User: The target is a heme-binding protein from Eubacteriales.

Target sequence: MNKLYMKATLTLEAAKVISSAAEAEAEKNGWAVAIAVTDDRGELIHFIRKDNTTNAAVGIAQKKAFHAANYRRNTIFHEKLLAEGSENIGVLSLPDCMPIEGGIPLIYKGNVIGAIGVSGVASNDDGRVAQKGSEAFEKLMAD

Starting minibinder sequence: GHTIRLSPEQRRNARATIEAMMAELGDEIPDPDRPVLRHRFGPKLIIAILEGLRLHGEVIDLRQ

A model of the two together, with the target as the first chain:
């Protein structure tokens, strides 16, 4: 009987690489966004608020990351379910759900080890910023 | 019908979700060179959002 198992967790150093890659995409495009990088429970590890980012974006970026970590899906997945119709309206009742594009789980060997969430501009542009963070994570894991 | 009866906890969750979605959508900064695509929020989603707001964060309850 195995009584304990080991799991990897995201380090602060890795979280900074991820958030910096996302910030670089936002900077290139002149976008004022908030960027949250979390652990597998959606608890914050590192946060960037670019100057001129709206106040609401600060909390929403964290909610998007929390959603992605705990539901193990890009937030756009649940956004699309809602858009399909009323039989999917139950997504609204999920606890701590933020079903708008901009959140991506960071998955390593089938396990969620963190998430990134972005808010502050059009949600599809938030998604582009988050995607660059996710790509940086994948490069880190490949080495 | 197709309407799902929600517990009080589920109604509170739905209200919180709708409020967060409206805050995010209200904070989108217009970009004249990159128009926001509207088709992601089709009629069914818009109806669900409006119904939740009308009921003060609740969804339709078939038994009422």
């Amino acid at each position: 009987m195995n009584k304990l198992y080991m799991k990897a967790t995201l380090t602060l150093e890795a979280a900074k690489v991820i958030s910096s890659a996302a910030e670089a995409e936002a900077e290139k495009n002149g976008w004022a966004v908030a960027i949250a990088v979390t652990d597998d429970r959606g608890e914050l590890i590192h946060f960037i608020r670019k100057d001129n980012t709206t106040n609401a974006a600060v909390g929403i970026a964290q909610k998007k990351a929390f959603h992605a970590a705990n539901y193990r899906r890009n937030t756009i997945f649940h956004e699309k379910l809602l858009a399909e119709g009323s039989e999917n309206i139950g997504v609204l009742s999920l606890p701590d759900c933020m079903p708008i594009e901009g959140g991506i789980p960071l998955i390593y060997k089938g396990n969620v080890i963190g998430a990134i969430g972005v808010s502050g501009v059009a949600s599809n542009d938030d998604g582009r910023v988050a995607q660059k963070g996710s790509e940086a994570f994948e490069k880190l894991m490949a080495d | 019908g197709h309407t799902i009866r929600l517990s009080p906890e589920q109604r509170r969750n739905a209200r919180a979700t709708i409020e967060a979605m409206m805050a995010e959508l209200g904070d989108e900064i217009p970009d004249p060179d990159r128009p926001v695509l509207r088709h992601r929020f089709g009629p069914k989603l818009i109806i669900a959002i409006l119904e939740g707001l009308r009921l003060h964060g609740e969804v339709i309850d078939l038994r009422q």

All structures and binding effects here are predictions from modelled interfaces, not measurements.

What does Val36Ile/Lys44Val do to the binder?

Model: Val36 and Lys44 sit on the binder's second and third strands, and neither keeps in contact with the target. By the model, this candidate is about as likely to bind as the starting design, which remains the baseline. The new side chains also stay clear of the target, which probably explains the small effect.

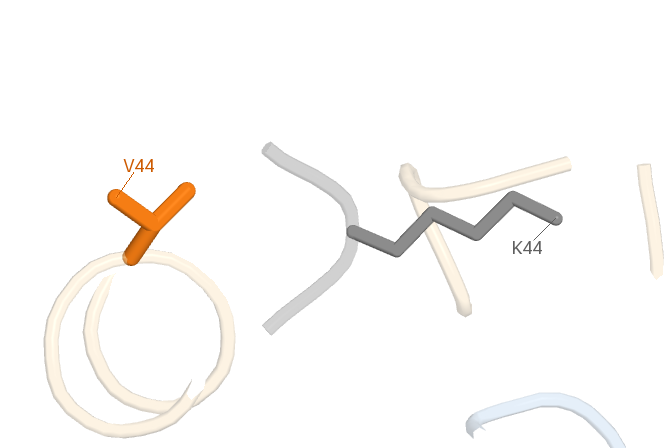
Lys44Val, with the old side chain in gray overlaid on the new in orange; target residues, blue when drawn, are too distant to appear. Here and below, any dashes link polar atoms that lie close in one sampled model; some don't hold up in repeat predictions, and the text doesn't count them.

User: What about Lys44Trp alone?

Model: Binder Lys44 has no regular partner on the target, and the predicted chance of binding holds level. Tryptophan finds no partner either, so its large ring apparently adds nothing to the interface. The baseline keeps lysine.

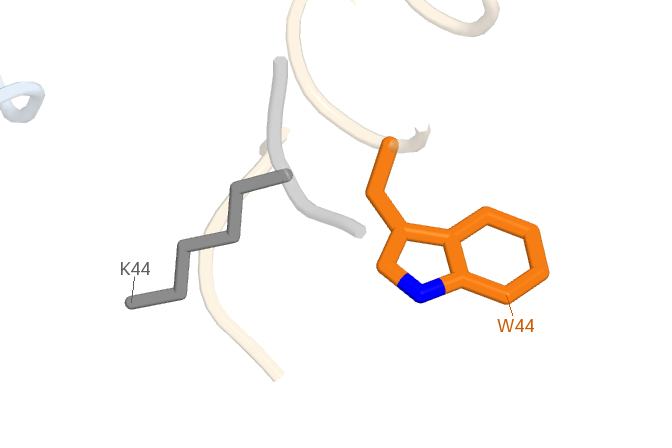
Lys44Trp, with the old binder overlaid on the new pose and no target residue nearby.

User: How does Thr17Arg/Lys44Arg fare?

Model: Thr17, on the binder's first helix, hydrogen-bonds to the backbone of target Leu92 and rests against Leu92, Cys97 and Pro99, while binder Lys44 makes no lasting contact. This candidate is far less likely to bind, by the model, and is dropped. It cannot be placed reliably on the target, so its contacts are unknown. A long, charged arginine may not fit threonine's largely nonpolar niche, though that substitution is not tested alone.

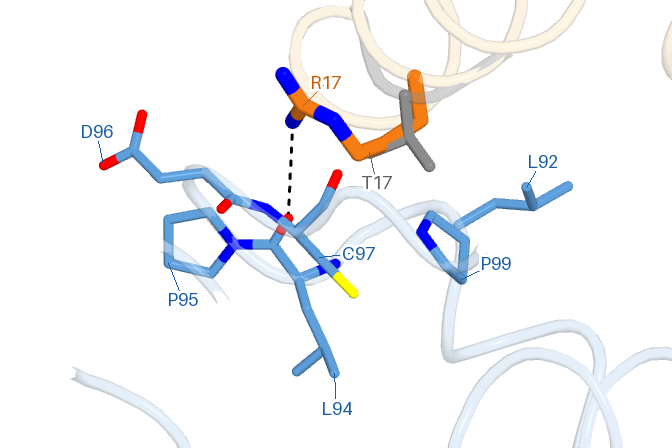
Thr17Arg, with target Leu92, Cys97, Pro99 and their neighbours.

User: And Asp27Asn?

Model: Asp27 lies in a binder loop, without a stable hold on the target. The model finds binding no more or less likely, so the baseline stands. The uncharged amide hydrogen-bonds to target Thr54 and Ser119 and lies against Gly120. Such bonds may do little more than replace bonds to water.

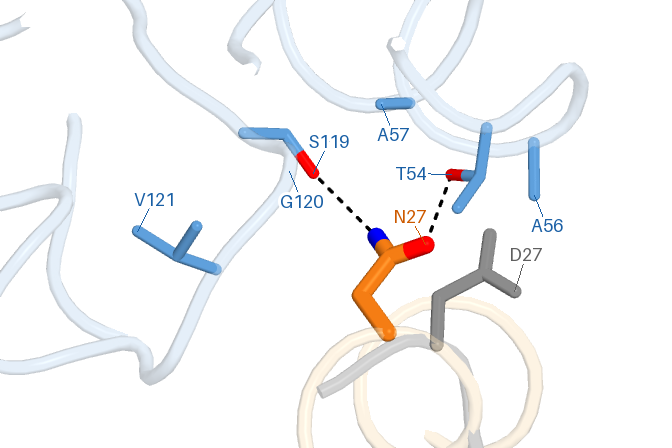
Asp27Asn, with target residues including Thr54, Ser119 and Gly120.

User: What happens with Arg34Ser?

Model: Arg34 is another binder loop residue with no persistent target contact. The predicted likelihood of binding hardly moves, and the substitution is not kept. Serine stays off the target too. Binder Arg40 loses its salt bridge to target Glu79, apparently at little net cost.

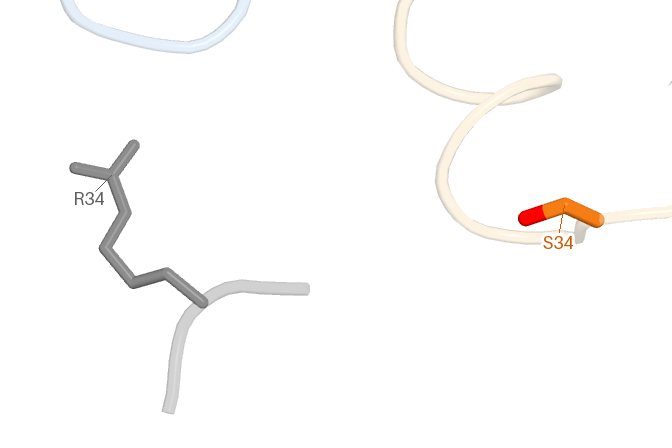
Arg34Ser, with the old binder superposed on the new pose and no target residue in range.

User: What does Ala23Glu do?

Model: Ala23, on the binder's first helix, only grazes target Ile60. By the model, the candidate is about as likely to bind as the baseline, which stays. Glutamate reaches target Ala56 but gains no salt bridge, so the added contact is probably too modest to matter.

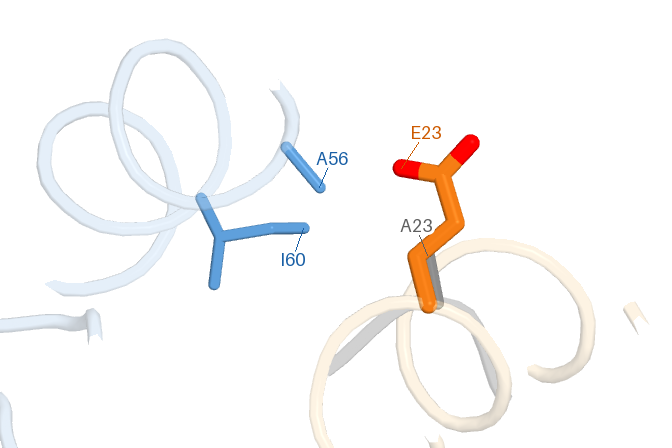
Ala23Glu beside target Ala56 and Ile60.

User: What about Phe41His?

Model: Phe41, on the binder's second strand, leans against target Glu79 and Ile100. This candidate is more likely to bind, by the model, and becomes the baseline. His41 hydrogen-bonds to target Glu79 and nestles against Glu79, Lys80 and Ala83. Binder Lys44, Leu45 and Glu51 gain contacts, while Arg40 gives up its bonds to target Glu79 and Ser123. Histidine keeps a flat ring but adds a hydrogen-bond donor, which plausibly suits this charged target helix better.

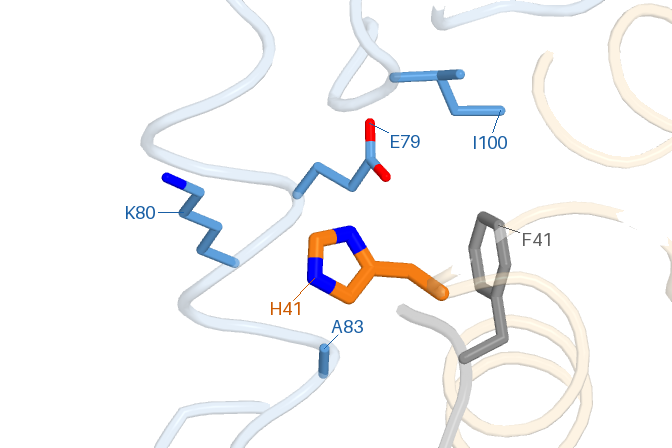
Phe41His with target Glu79, Lys80, Ala83 and Ile100.

User: How does Pro43Asn/Gly57Met fare?

Model: Neither Pro43, in a binder loop, nor Gly57, on the fourth strand, has a lasting target contact. The model makes this candidate far more likely to bind, and both substitutions join His41 in the baseline.

The binder shifts on the target, and Met57 settles against target Leu82, Ser86 and Ile89. Binder His2 gains hydrogen bonds to target Ser86, while binder Ala14 and Thr17 lose theirs to target Leu92. Methionine plausibly covers a hydrophobic patch that glycine cannot reach. Asn43 stays off the target but could reshape its loop, so the credit belongs to the pair.

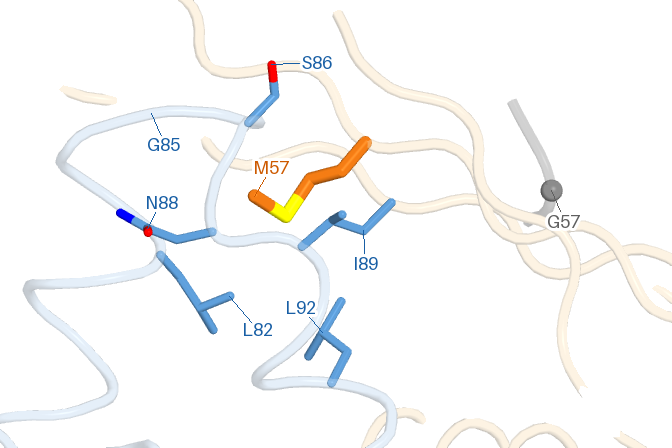
Gly57Met, with the old binder overlaid on the new pose, near target residues including Leu82, Ser86 and Ile89.

User: And Ala14Val?

Model: Ala14, on the binder's first helix, now just brushes target Leu92 and Ser93. Binding is predicted to be about equally likely, so alanine stays. Valine meets target Ser93, but binder Gln10 loses contact with that serine, and binder Asn13 with target Leu94. The gains and losses may cancel.

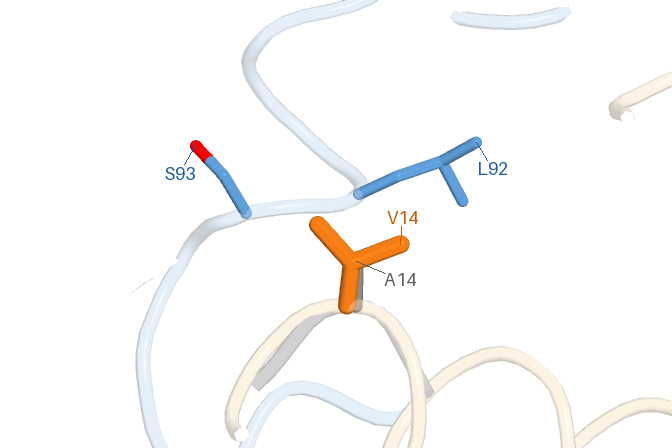
Ala14Val beside target Leu92 and Ser93.

User: What does Glu24Asp do?

Model: Glu24, on the same helix, lies against target Ile60, Met98 and Ile100. It forms a salt bridge with target Lys64 and a hydrogen bond with Ser119, close to the like-charged Asp126. The modelled chance of binding is essentially unchanged, and the baseline stands. Aspartate preserves all these interactions, which suggests the shorter side chain reaches well enough.

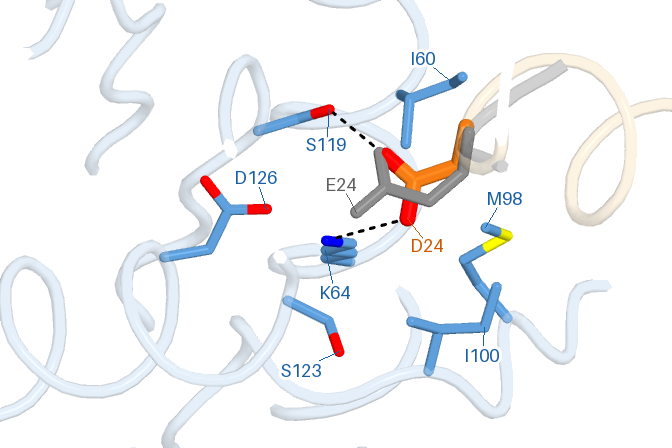
Glu24Asp among target residues including Lys64, Ser119 and Asp126.

User: What happens with Leu6Tyr/Thr17Gly?

Model: Leu6, in a binder loop, skims target Ser93. In the current baseline, binder Thr17 hydrogen-bonds to the backbone of target Cys97 and rests on Pro99. By the model, the candidate is less likely to bind, so it is set aside. Tyr6 makes fuller contact with target Ser93, but Gly17 scarcely reaches Cys97. Losing threonine's interactions, along with glycine's tendency to loosen a helix, is a plausible cause, although tyrosine may contribute.

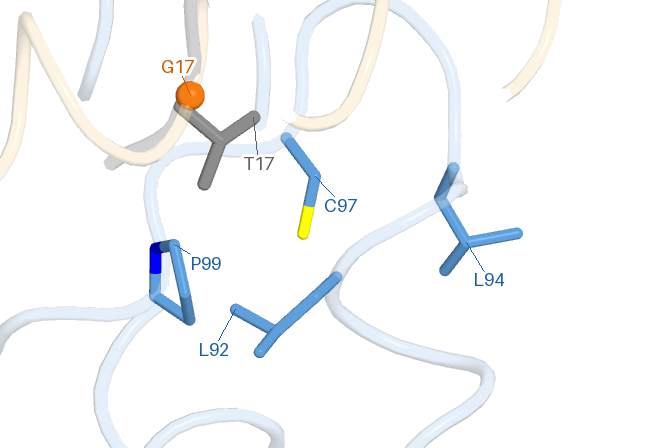
Thr17Gly with target Leu92, Leu94, Cys97 and Pro99.

User: What about Leu55His?

Model: Leu55, on the binder's fourth strand, sits against target Ile89 and Leu92. Binding becomes far less likely in the model, and leucine is retained. His55 holds no contact with the target, the binder shifts, and its His2 loses the hydrogen bonds to target Ser86. A polar ring probably cannot replace leucine on this hydrophobic patch, which may help anchor the whole pose.

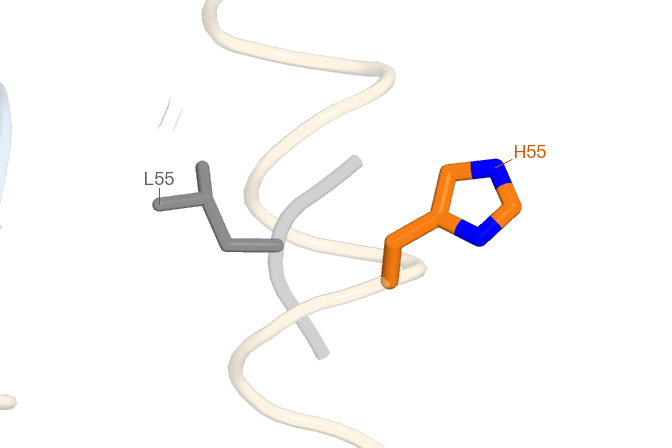
Leu55His, with the old binder overlaid on the new pose and no target residue near enough to show.

User: How does Thr17Tyr/His39Asn fare?

Model: Binder Thr17 engages target Cys97 and Pro99, while His39, on the binder's second strand, touches and hydrogen-bonds to target Glu79. The model rates this candidate far less likely to bind, and it is not carried forward. No dependable pose emerges from which to read contacts. Tyrosine may be too bulky for threonine's place, but its effect cannot be separated from that of Asn39.

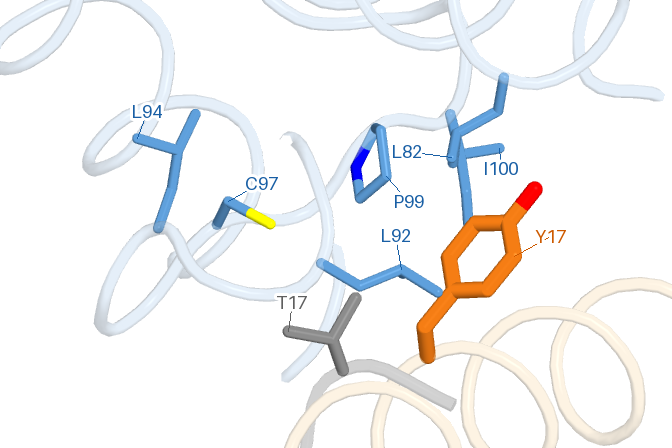
Thr17Tyr among target residues including Leu92, Cys97 and Pro99.

User: And Glu24Gly/His39Leu?

Model: Binder Glu24 bonds to target Lys64 and Ser119 and touches Ile60, Met98 and Ile100, while binder His39 bonds to target Glu79. The candidate is about as likely to bind, by the model, and the baseline holds. Gly24 only grazes target Ile60, and Leu39 hardly reaches target Glu79 and Pro99. The contacts do not explain why these losses cost so little.

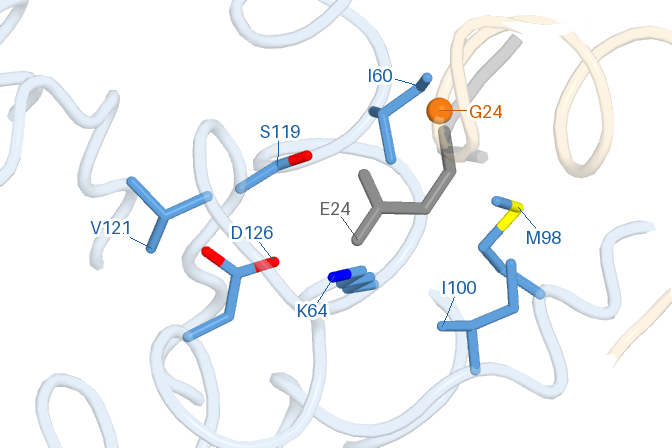
Glu24Gly with target residues including Ile60, Lys64 and Ser119.

User: What does Ala23Met/Glu24Lys do?

Model: Binder Ala23 lightly touches target Ala56 and Ile60, and Glu24 pairs with target Lys64 near Asp126. The model sees no real change in the likelihood of binding, so neither substitution is kept. Met23 rests on target Ala56. Lys24 retains the nonpolar contacts, forms a salt bridge with target Asp126 and hydrogen-bonds to the backbone of Val121, but sits near Lys64. With both charges on the target here, the reversal probably swaps one attraction and one repulsion for another of each.

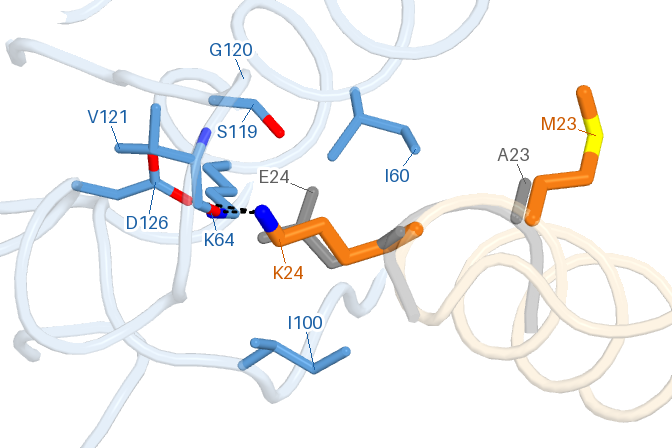
Ala23Met/Glu24Lys with target residues including Lys64, Val121 and Asp126.

User: What happens with Ala14Thr/Glu24Asn?

Model: Binder Ala14 skims target Leu92 and Ser93, while Glu24 has its nonpolar contacts and its bonds to target Lys64 and Ser119. Predicted binding is about as likely as before, leaving the baseline in place. Thr14 touches target Leu92 and hydrogen-bonds to its backbone. Asn24 keeps target Ile100 and Ser119 as partners but has no salt bridge. The effects may offset each other, or both may simply be small.

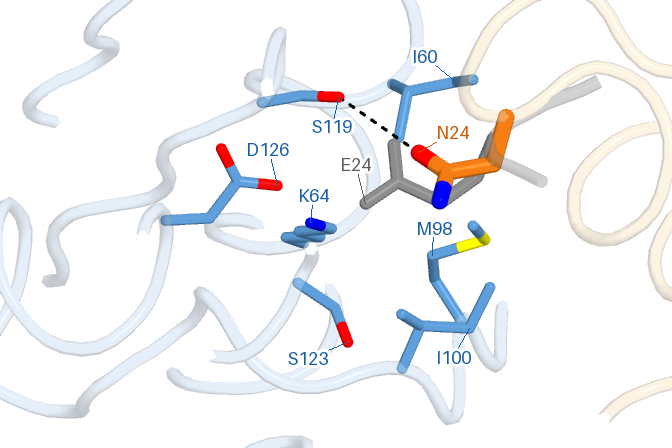
Glu24Asn with target residues including Lys64, Ile100 and Ser119.

User: What about Ala14Leu?

Model: Binder Ala14 has only glancing contact with target Leu92 and Ser93. By the model, this candidate is far less likely to bind, and alanine stays. Leucine lies against target Leu92, but binder Gln10 and Asn13 both lose contact with target Ser93, including Asn13's hydrogen bond to its backbone. Since valine and threonine are tolerated, leucine's longer reach may push this part of the helix off the target.

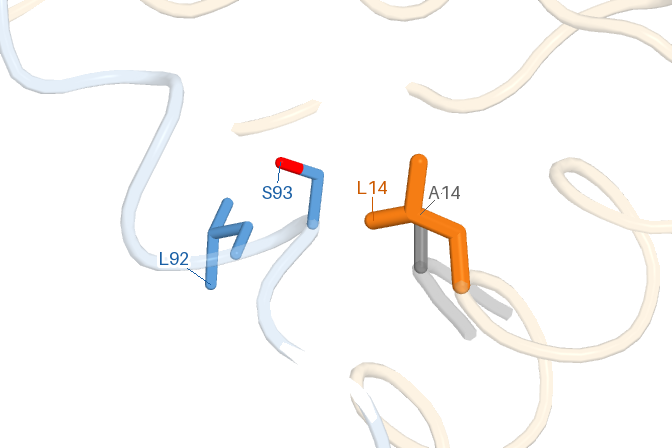
Ala14Leu beside target Leu92 and Ser93.

User: Which design comes out best, and what does this target want from a binder?

Model: The best carries Phe41His/Pro43Asn/Gly57Met and, by the model, is far more likely to bind than the starting design.

Its sequence: GHTIRLSPEQRRNARATIEAMMAELGDEIPDPDRPVLRHRHGNKLIIAILEGLRLHMEVIDLRQ

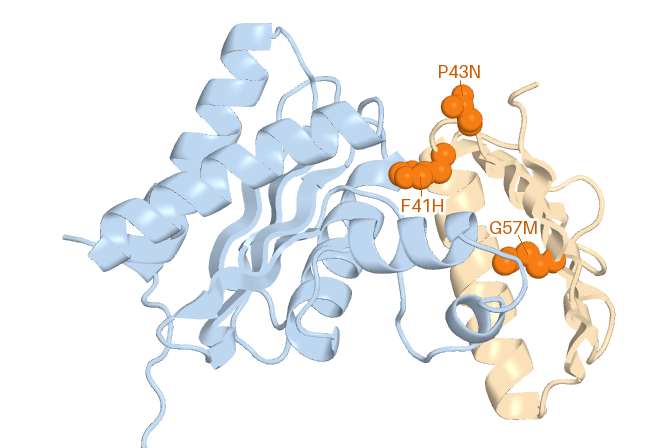
The final complex, with the target in pale blue, the binder in pale orange and the side chains of Phe41His/Pro43Asn/Gly57Met as orange spheres.

The predictions favor hydrophobic side chains on the binder's fourth strand, with Leu55 and Met57 covering target Leu82, Ile89 and Leu92, although Met57's benefit is seen only together with Asn43. Nearby, binder His2 hydrogen-bonds to target Ser86. At binder position 41, they favor a polar ring that can hydrogen-bond to target Glu79.

Along the binder's first helix, they favor compact residues: alanine, valine or threonine at 14, and threonine at 17 against target Cys97 and Pro99, with binder Asn13 bonded to the backbone of target Ser93. Binder Met21 and Leu25 add nonpolar contact around target Ile100. Binder position 24, despite its many contacts, tolerates either charge or none.

The changes to avoid, by the model, are a polar ring at binder position 55, a side chain as long as leucine at 14, and probably glycine or bulky residues at 17, though each of those at 17 is seen only alongside another substitution.